The nanobody in these problems covers a two-part surface on a bacterial MerR-type helix-turn-helix protein: an arginine-rich helical face and a neighboring pair of strands joined by a loop. Every structure and every change in binding described here is a prediction, and none is a measurement.

Target: MRTYSISEAARLLGVDRRTLHRWIRNKLVPEPAVQVISGVRLRFWSEADLAKLRRHKAARYWGKGKRTKTKGQRDD

Starting nanobody: QVQLQESGGGLVQAGGSLRLSCAASGRLSSDAIMGWFRQAPGKEREFVAAIELLDGSTYDADSVKGRFAISRDNAKNTVYLQMNSLKPEDTAVYYCAAGDDNVLMVVLGKVDYWGQGTQVTVSS

In silico complex, binder last:
Amino acid sequence: MRTYSISEAARLLGVDRRTLHRWIRNKLVPEPAVQVISGVRLRFWSEADLAKLRRHKAARYWGKGKRTKTKGQRDD
Amino acid sequence: QVQLQESGGGLVQAGGSLRLSCAASGRLSSDAIMGWFRQAPGKEREFVAAIELLDGSTYDADSVKGRFAISRDNAKNTVYLQMNSLKPEDTAVYYCAAGDDNVLMVVLGKVDYWGQGTQVTVSS
């Protein structure tokens, strides 16, 4: 099964990692599963989880005007 | 075009503490990840710790968890590795590293910039 790191998800969705961590903290999206790689605990999402992230992003931008897509910009 | 300069290495007795610094010169993106690796004689370079510059999230190897702490000072483009309860097996050359916003790549040592290294020697 394909898995996605938080960094991969950020790039794929065009959402900075700070926003994704906020969504996790506030339980707006599924928590990523933990894997240990090279003695480090890392967190990954499944394909189904990524789809939920995409739906959450889409709902957030519904009806909004155009936004700047620069990485690192404020994003609520 | 980014240069990493480590400092703070040296000789310390087992059980002691040491703080490493790594100053970055040049431009790193605000979401860069900086970290530390180490290489003991005859061994492969191994991951120690990393920190995301954007939000301060940290990652530690199990071998140093609870003993080492990574931190950052974004105003000075500097990261620190506080090393406590040092053991002889912590003896190594410690390298600063900087990579993009992909924490997995940084943990695997696939980074854009390496420092020259600083020697840490822990005597028994």

Residues are numbered sequentially along each chain, not by an antibody scheme. At the start, binder Glu52 and Asp101 meet the target's helices, while binder Phe47, Tyr59, Asp62, Val103, Leu104 and Val107 meet its strands and loop. Each design swaps residues in the binder and is compared with the parent sequence, meaning the best so far.

## Design 1

Problem: Binder Asp55 in CDR2 grazes target Arg18 and His21. What does aspartate 55 to serine do?

Solution: The design ranks worse. No reliable pose emerges, but losing a negative charge beside a basic helix is a plausible cause.

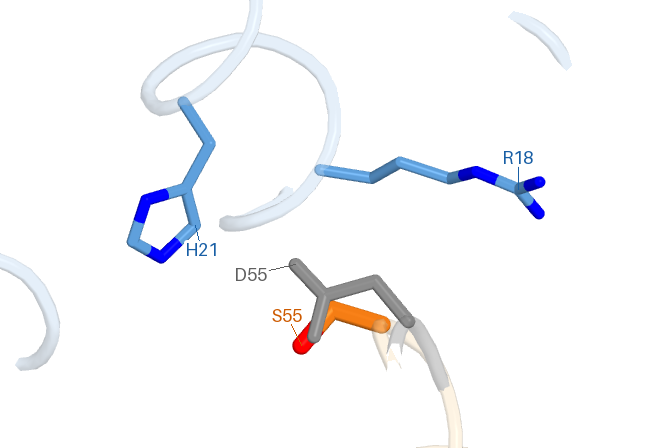
Aspartate 55 to serine, overlaid on the parent pose near Arg18 and His21, with the old side chain gray, the new one orange and target residues blue. In every panel, a dashed line is a polar contact in that particular model; the description keeps to bonds found in a majority of the models.

## Design 2

Problem: Binder Glu52 forms a salt bridge with target Arg17, and binder Asn102 brushes target Ser7 and Arg11. What follows from glutamate 52 to tyrosine with asparagine 102 to tyrosine?

Solution: The pair is predicted to weaken binding, and the pose is uncertain. Tyrosine cannot replace the salt bridge, though either bulky ring could be responsible.

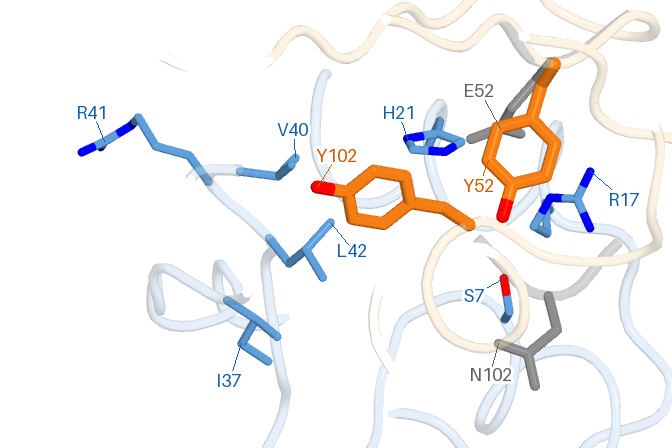
Both tyrosine swaps, overlaid on the parent pose near Ser7, Arg17, His21 and Leu42.

## Design 3

Problem: In CDR3, Val107 rests against target Val40, and Leu108 skims target Ile37 and Ser38. How do valine 107 to serine and leucine 108 to threonine fare?

Solution: The modelled interaction gets weaker, with no dependable placement. Smaller, polar side chains probably cover this greasy patch less well.

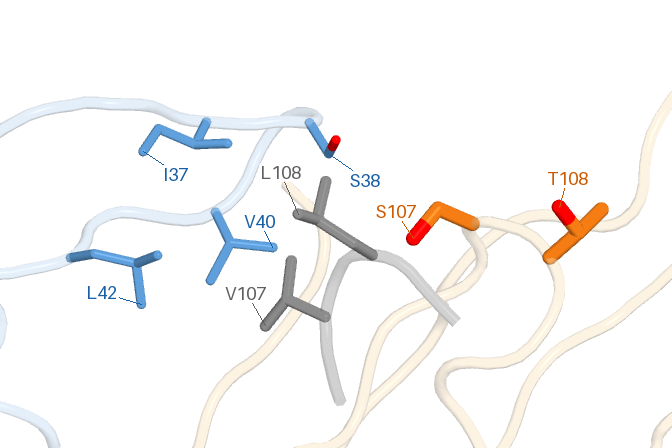
Valine 107 to serine and leucine 108 to threonine, overlaid on the parent pose near Ile37, Ser38 and Val40.

## Design 4

Problem: Binder Leu54 just reaches target Arg18, and binder Asn102 lies lightly against target Ser7 and Arg11. What about leucine 54 to isoleucine with asparagine 102 to valine?

Solution: This design ranks far better and becomes the parent sequence. The pose shifts, setting Ile54 against target Arg18 and His21, and Val102 against target Leu42. Binder Asp31 gains a salt bridge to Arg17 and contact with Arg18, while binder Glu52 hydrogen-bonds to His21. Binder Asp101 loses its backbone hydrogen bond to Ser7, and Leu104 and Val107 stop packing on target Ile37 and Val40. Nonpolar packing and better charge pairing likely outweigh these losses, but neither swap can be credited alone.

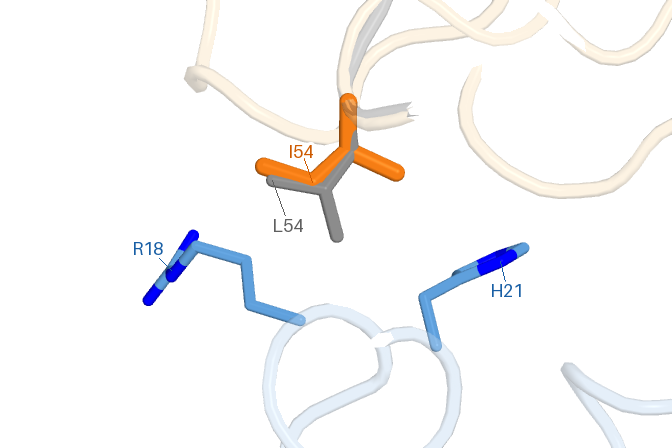
Leucine 54 to isoleucine near Arg18 and His21, with the old binder overlaid on the new pose.

## Design 5

Problem: Asp31 in CDR1 now pairs with target Arg17 and Arg18, and binder Val103 sits against target Ser5, Leu42 and Phe44. What happens with aspartate 31 to glycine and valine 103 to isoleucine?

Solution: Predicted binding weakens greatly, and the pose is unresolved. Glycine forfeits the salt bridges, and isoleucine may crowd a snug site.

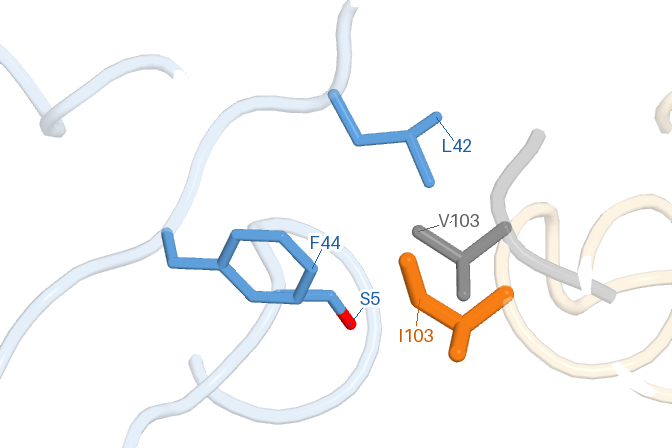
Valine 103 to isoleucine beside Ser5, Leu42 and Phe44.

## Design 6

Problem: Binder Ser57 grazes target Arg43, while binder Val106 lies on target Val40 and Leu42. How does the complex respond to serine 57 to methionine and valine 106 to leucine?

Solution: The swaps are predicted to destabilize it severely. Both add bulk that may not fit, although no trustworthy pose is available to show this.

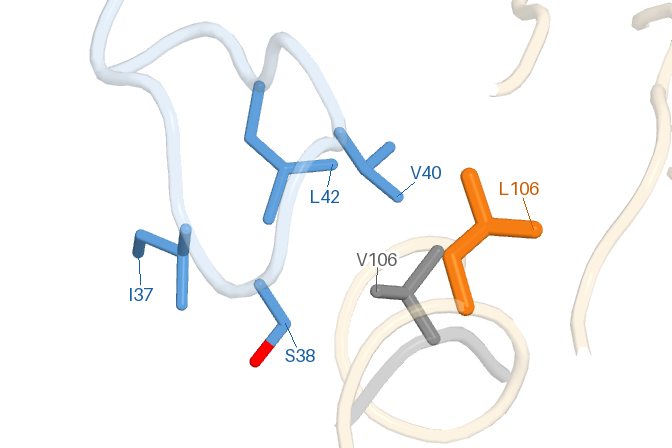
Valine 106 to leucine beside Ile37, Val40 and Leu42.

## Design 7

Problem: Binder Tyr59 covers target Val40 and Leu42. Binder Asp101 contacts target Ser7 and forms a salt bridge with Arg11. What comes of tyrosine 59 to leucine with aspartate 101 to glutamate?

Solution: The design ranks far worse and cannot be placed with confidence. The charge is preserved, so the flat ring or the acid's shorter reach may be what is missed.

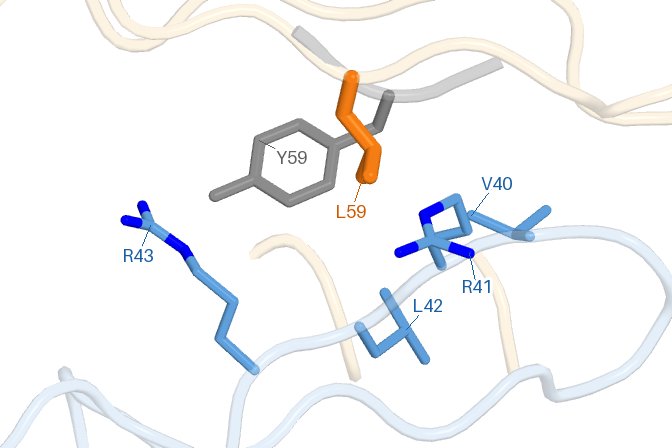
Tyrosine 59 to leucine beside Val40, Arg41 and Leu42.

## Design 8

Problem: In the current parent sequence, Asp55 lightly touches target His21 and Arg43. What does aspartate 55 to serine do in this setting?

Solution: It is again predicted to be harmful. Ser55 settles against His21, but binder Glu52 loses its salt bridge to target Arg17. Even a peripheral acid may help hold CDR2 against the basic helix.

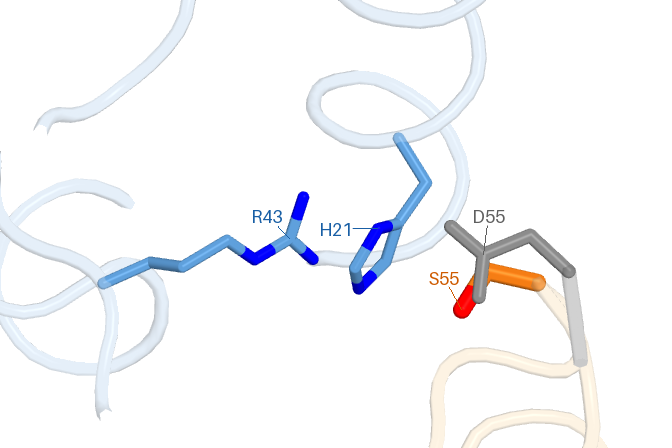
Aspartate 55 to serine beside His21 and Arg43.

## Design 9

Problem: Binder Asp100 makes backbone hydrogen bonds to target Ser7 and Arg17, and binder Val107 now only brushes target Ile37. What is the effect of aspartate 100 to leucine with valine 107 to asparagine?

Solution: The modelled interaction gets much weaker. Leu100 keeps those bonds and Asn107 skims Ile37 and Ser38, so the contacts explain little. Removing a negative charge near Arg17 is one possible cost.

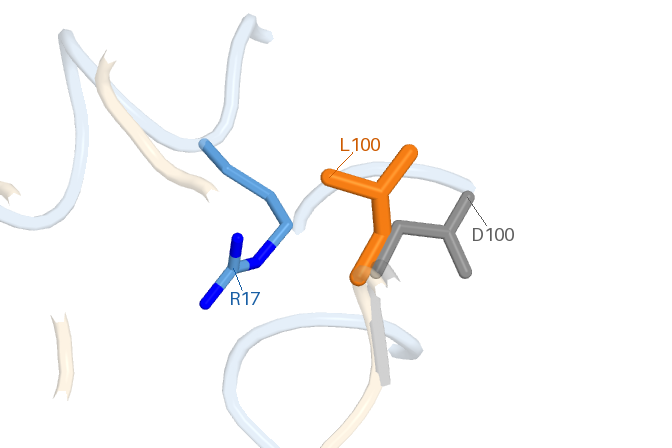
Aspartate 100 to leucine beside Arg17.

## Design 10

Problem: Binder Ile54 lies against target Arg18 and His21, and binder Val106 against target Val40 and Leu42. How do isoleucine 54 to valine and valine 106 to isoleucine compare?

Solution: They rank far worse. Val54 keeps its partners, but Ile106 holds only Val40, and binder Val102 also leaves Leu42. A larger residue at 106 may push CDR3 off that leucine, consistent with Design 6, though neither design isolates it.

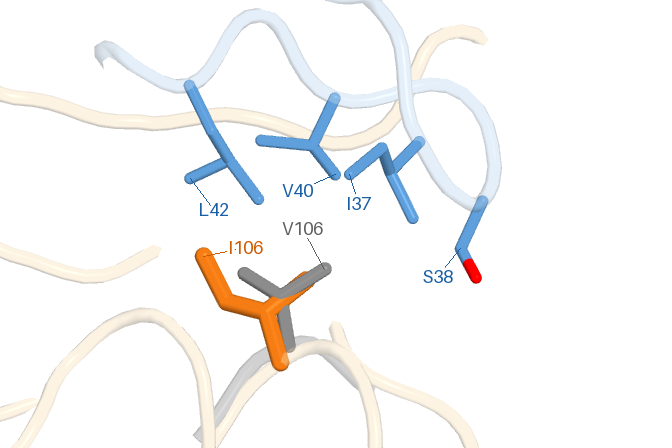
Valine 106 to isoleucine beside Ile37, Val40 and Leu42.

## Design 11

Problem: Binder Ala32 just reaches target Arg17, and binder Asp55 grazes target His21 and Arg43. What results from alanine 32 to glycine with aspartate 55 to tyrosine?

Solution: A large loss of binding is predicted, with no settled pose. Glycine may loosen CDR1, and tyrosine, like serine before it, removes the charge at 55.

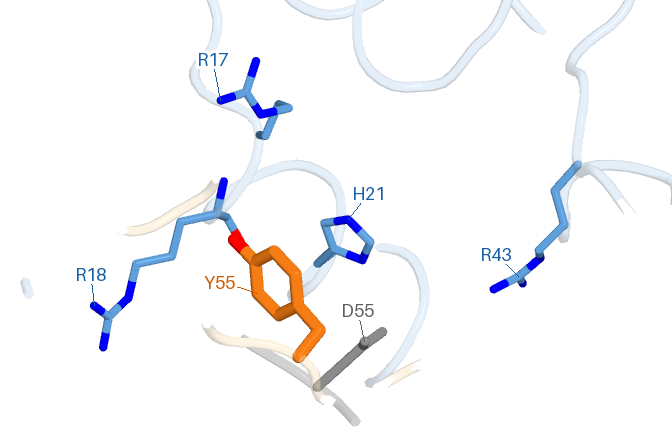
Aspartate 55 to tyrosine near Arg17, Arg18, His21 and Arg43.

## Design 12

Problem: Binder Ala32 still makes only glancing contact with target Arg17. What does alanine 32 to proline do alone?

Solution: It is predicted to strengthen binding and is carried forward. Pro32 itself still only grazes Arg17. However, binder Asp31 gains a hydrogen bond to that arginine's backbone, and binder Asp55 meets target His21 and forms a salt bridge with Arg25. Packing of Asp31 on Arg18 and Ile54 on His21 is lost, as is binder Asp100's backbone bond to Ser7. Proline probably stiffens CDR1 in a useful shape.

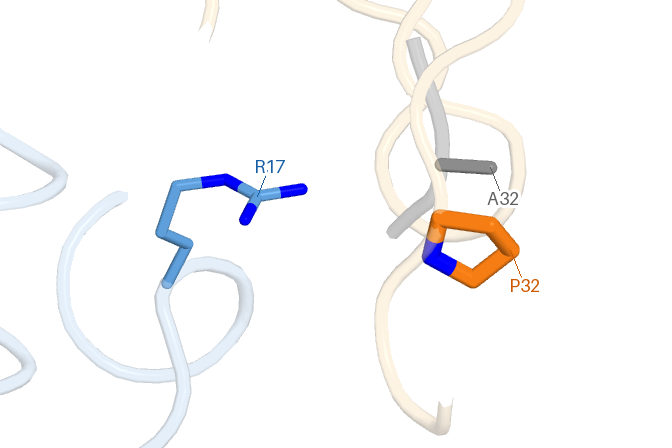
Alanine 32 to proline beside Arg17.

## Design 13

Problem: Binder Tyr59 rests on target Leu42, and binder Val103 on Leu42 and Phe44. What follows from tyrosine 59 to tryptophan with valine 103 to isoleucine?

Solution: Together they are predicted to be very harmful. The pose is unreliable, but enlarging both side chains may overfill the space around Leu42.

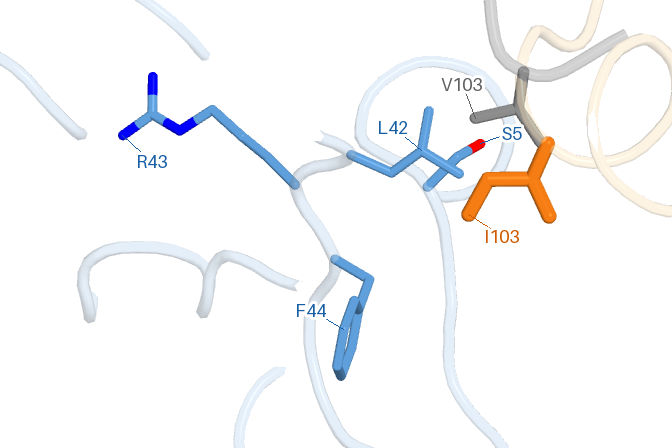
Valine 103 to isoleucine beside Ser5, Leu42 and Phe44.

## Design 14

Problem: Binder Val107 skims target Ile37, while binder Gly109 has no lasting target contact. How do valine 107 to threonine and glycine 109 to alanine fare?

Solution: The pair is predicted to stabilize the complex, giving a new parent sequence. The contacts are unchanged and do not explain why. Threonine keeps valine's branched shape, unlike the serine and asparagine tried earlier, and alanine may steady the loop. Either could matter.

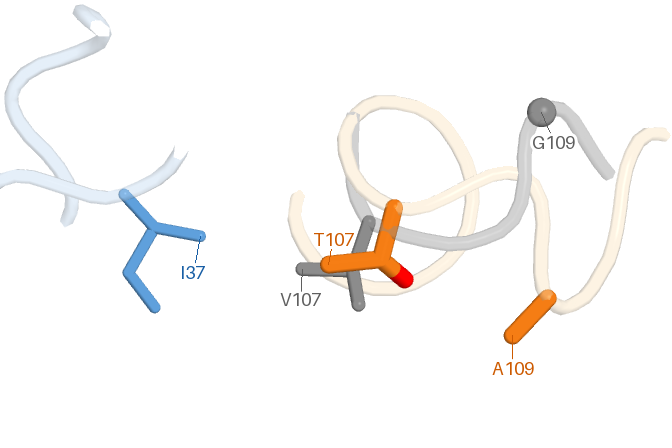
Valine 107 to threonine and glycine 109 to alanine, with Ile37.

## Design 15

Problem: Binder Asp31 holds target Arg17 through hydrogen bonds and a salt bridge. Binder Asp101 touches target Ser7 and pairs with Arg11. What about aspartate 31 to asparagine with aspartate 101 to glutamate?

Solution: The modelled interaction becomes far weaker. Asn31 only brushes Arg17. Glu101 keeps the Arg11 bridge and hydrogen-bonds to target Ser5, but approaches negatively charged target Glu8. Binder Lys65 nears target Arg41, another like-charge pair, while binder Glu52 loses its packing on His21 and Asp55 its bridge to Arg25. Lost attraction and added repulsion probably both contribute.

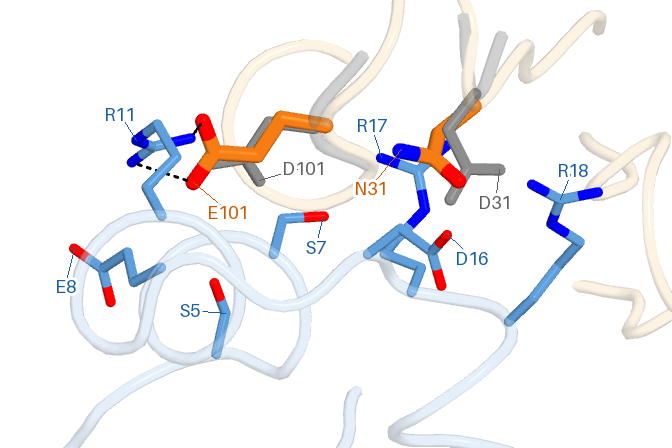
Aspartate 31 to asparagine and aspartate 101 to glutamate near Ser5, Glu8, Arg11 and Arg17.

## Design 16

Problem: Binder Tyr59 lies on target Leu42, and binder Asp101 engages target Ser7 and Arg11. What happens with tyrosine 59 to methionine and aspartate 101 to proline?

Solution: The design ranks far worse, and its placement is doubtful. Losing the ring, removing the Arg11 salt bridge or kinking CDR3 could each account for this.

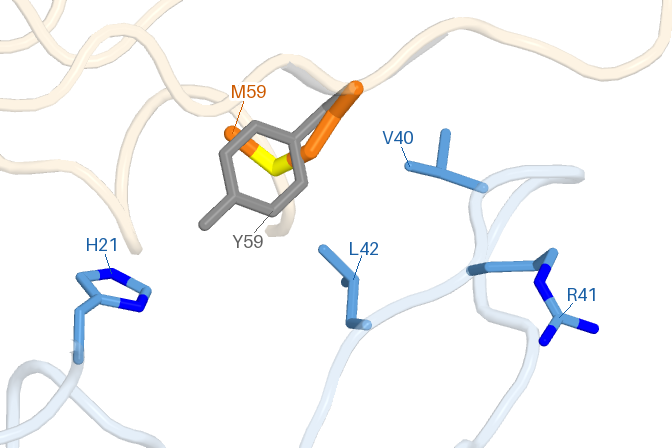
Tyrosine 59 to methionine, overlaid on the parent pose near Val40 and Leu42.

## Design 17

Problem: Binder Glu52 forms a salt bridge with target Arg17 and a hydrogen bond with His21, while binder Val102 contacts target Leu42. What do glutamate 52 to asparagine and valine 102 to phenylalanine do?

Solution: They are predicted to weaken binding sharply, leaving no credible pose. As in Design 2, the acid at 52 disappears while a ring arrives at 102, so lost charge and crowding cannot be separated.

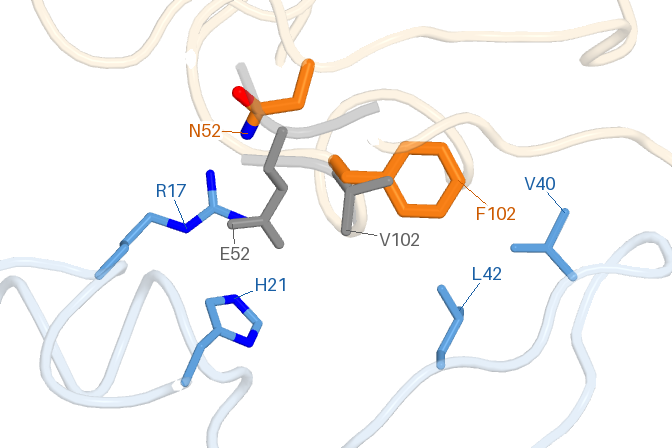
Glutamate 52 to asparagine and valine 102 to phenylalanine near Arg17, His21, Val40 and Leu42.

## Design 18

Problem: Binder Asp31 grips target Arg17 with both backbone and side chain, and binder Ser57 grazes target His21. What is the effect of aspartate 31 to glycine with serine 57 to alanine?

Solution: The complex is predicted to be much less stable. Gly31 retains only the backbone hydrogen bond, and Ala57 brushes target Arg43. Binder Asp55 gains a hydrogen bond to His21 but loses its Arg25 bridge, and binder Glu52 stops packing on Arg17. The missing acid at 31 is the likeliest cause.

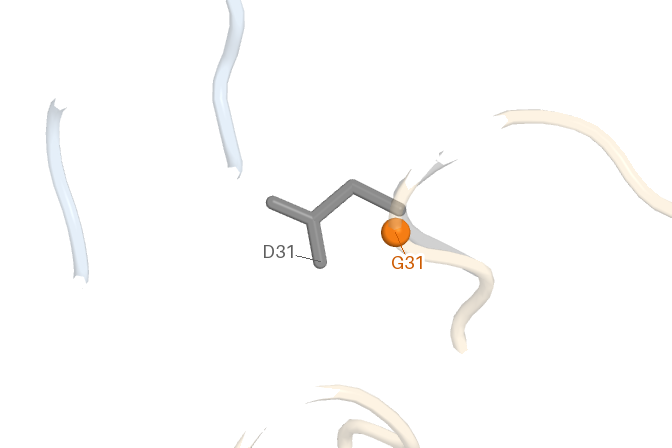
Aspartate 31 to glycine, with the old binder overlaid on the new pose and no target residue close enough to draw.

## What the target favors

Design 14 is the best overall, ranking far better than the start with a confidently predicted interface. It carries alanine 32 to proline, leucine 54 to isoleucine, asparagine 102 to valine, valine 107 to threonine and glycine 109 to alanine.

Final nanobody: QVQLQESGGGLVQAGGSLRLSCAASGRLSSDPIMGWFRQAPGKEREFVAAIELIDGSTYDADSVKGRFAISRDNAKNTVYLQMNSLKPEDTAVYYCAAGDDVVLMVTLAKVDYWGQGTQVTVSS

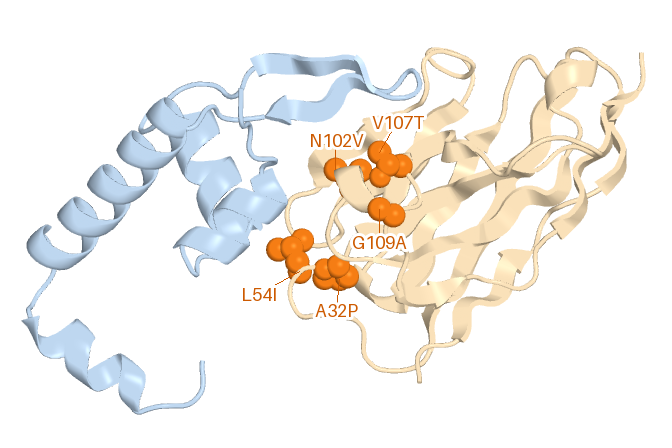
The final complex, with the target pale blue, the binder pale orange and side chains that differ from the start as orange spheres.

On the helical face, the predictions favor acids: binder Asp31 and Glu52 for target Arg17, Asp55 for Arg25, and Asp101 for Arg11. Binder Asp100 adds backbone hydrogen bonds, while Ile33 and Ile54 lie against target Arg17 and Arg18.

On the strands, they favor closely fitted hydrophobic side chains. Binder Phe47, Tyr59 and valines 102, 103 and 106 cover the patch formed by target Val40, Leu42 and Phe44, and binder Asp62 bonds backbone to backbone with target Gly39. At the margins, proline is favored at binder position 32, as is Thr107 together with Ala109.

The predictions argue against neutralizing the acids, lengthening Asp101 toward target Glu8, replacing Tyr59 or enlarging those valines. Of these warnings, only the one for Asp55 rests on a swap made alone, and the others are inferred from pairs.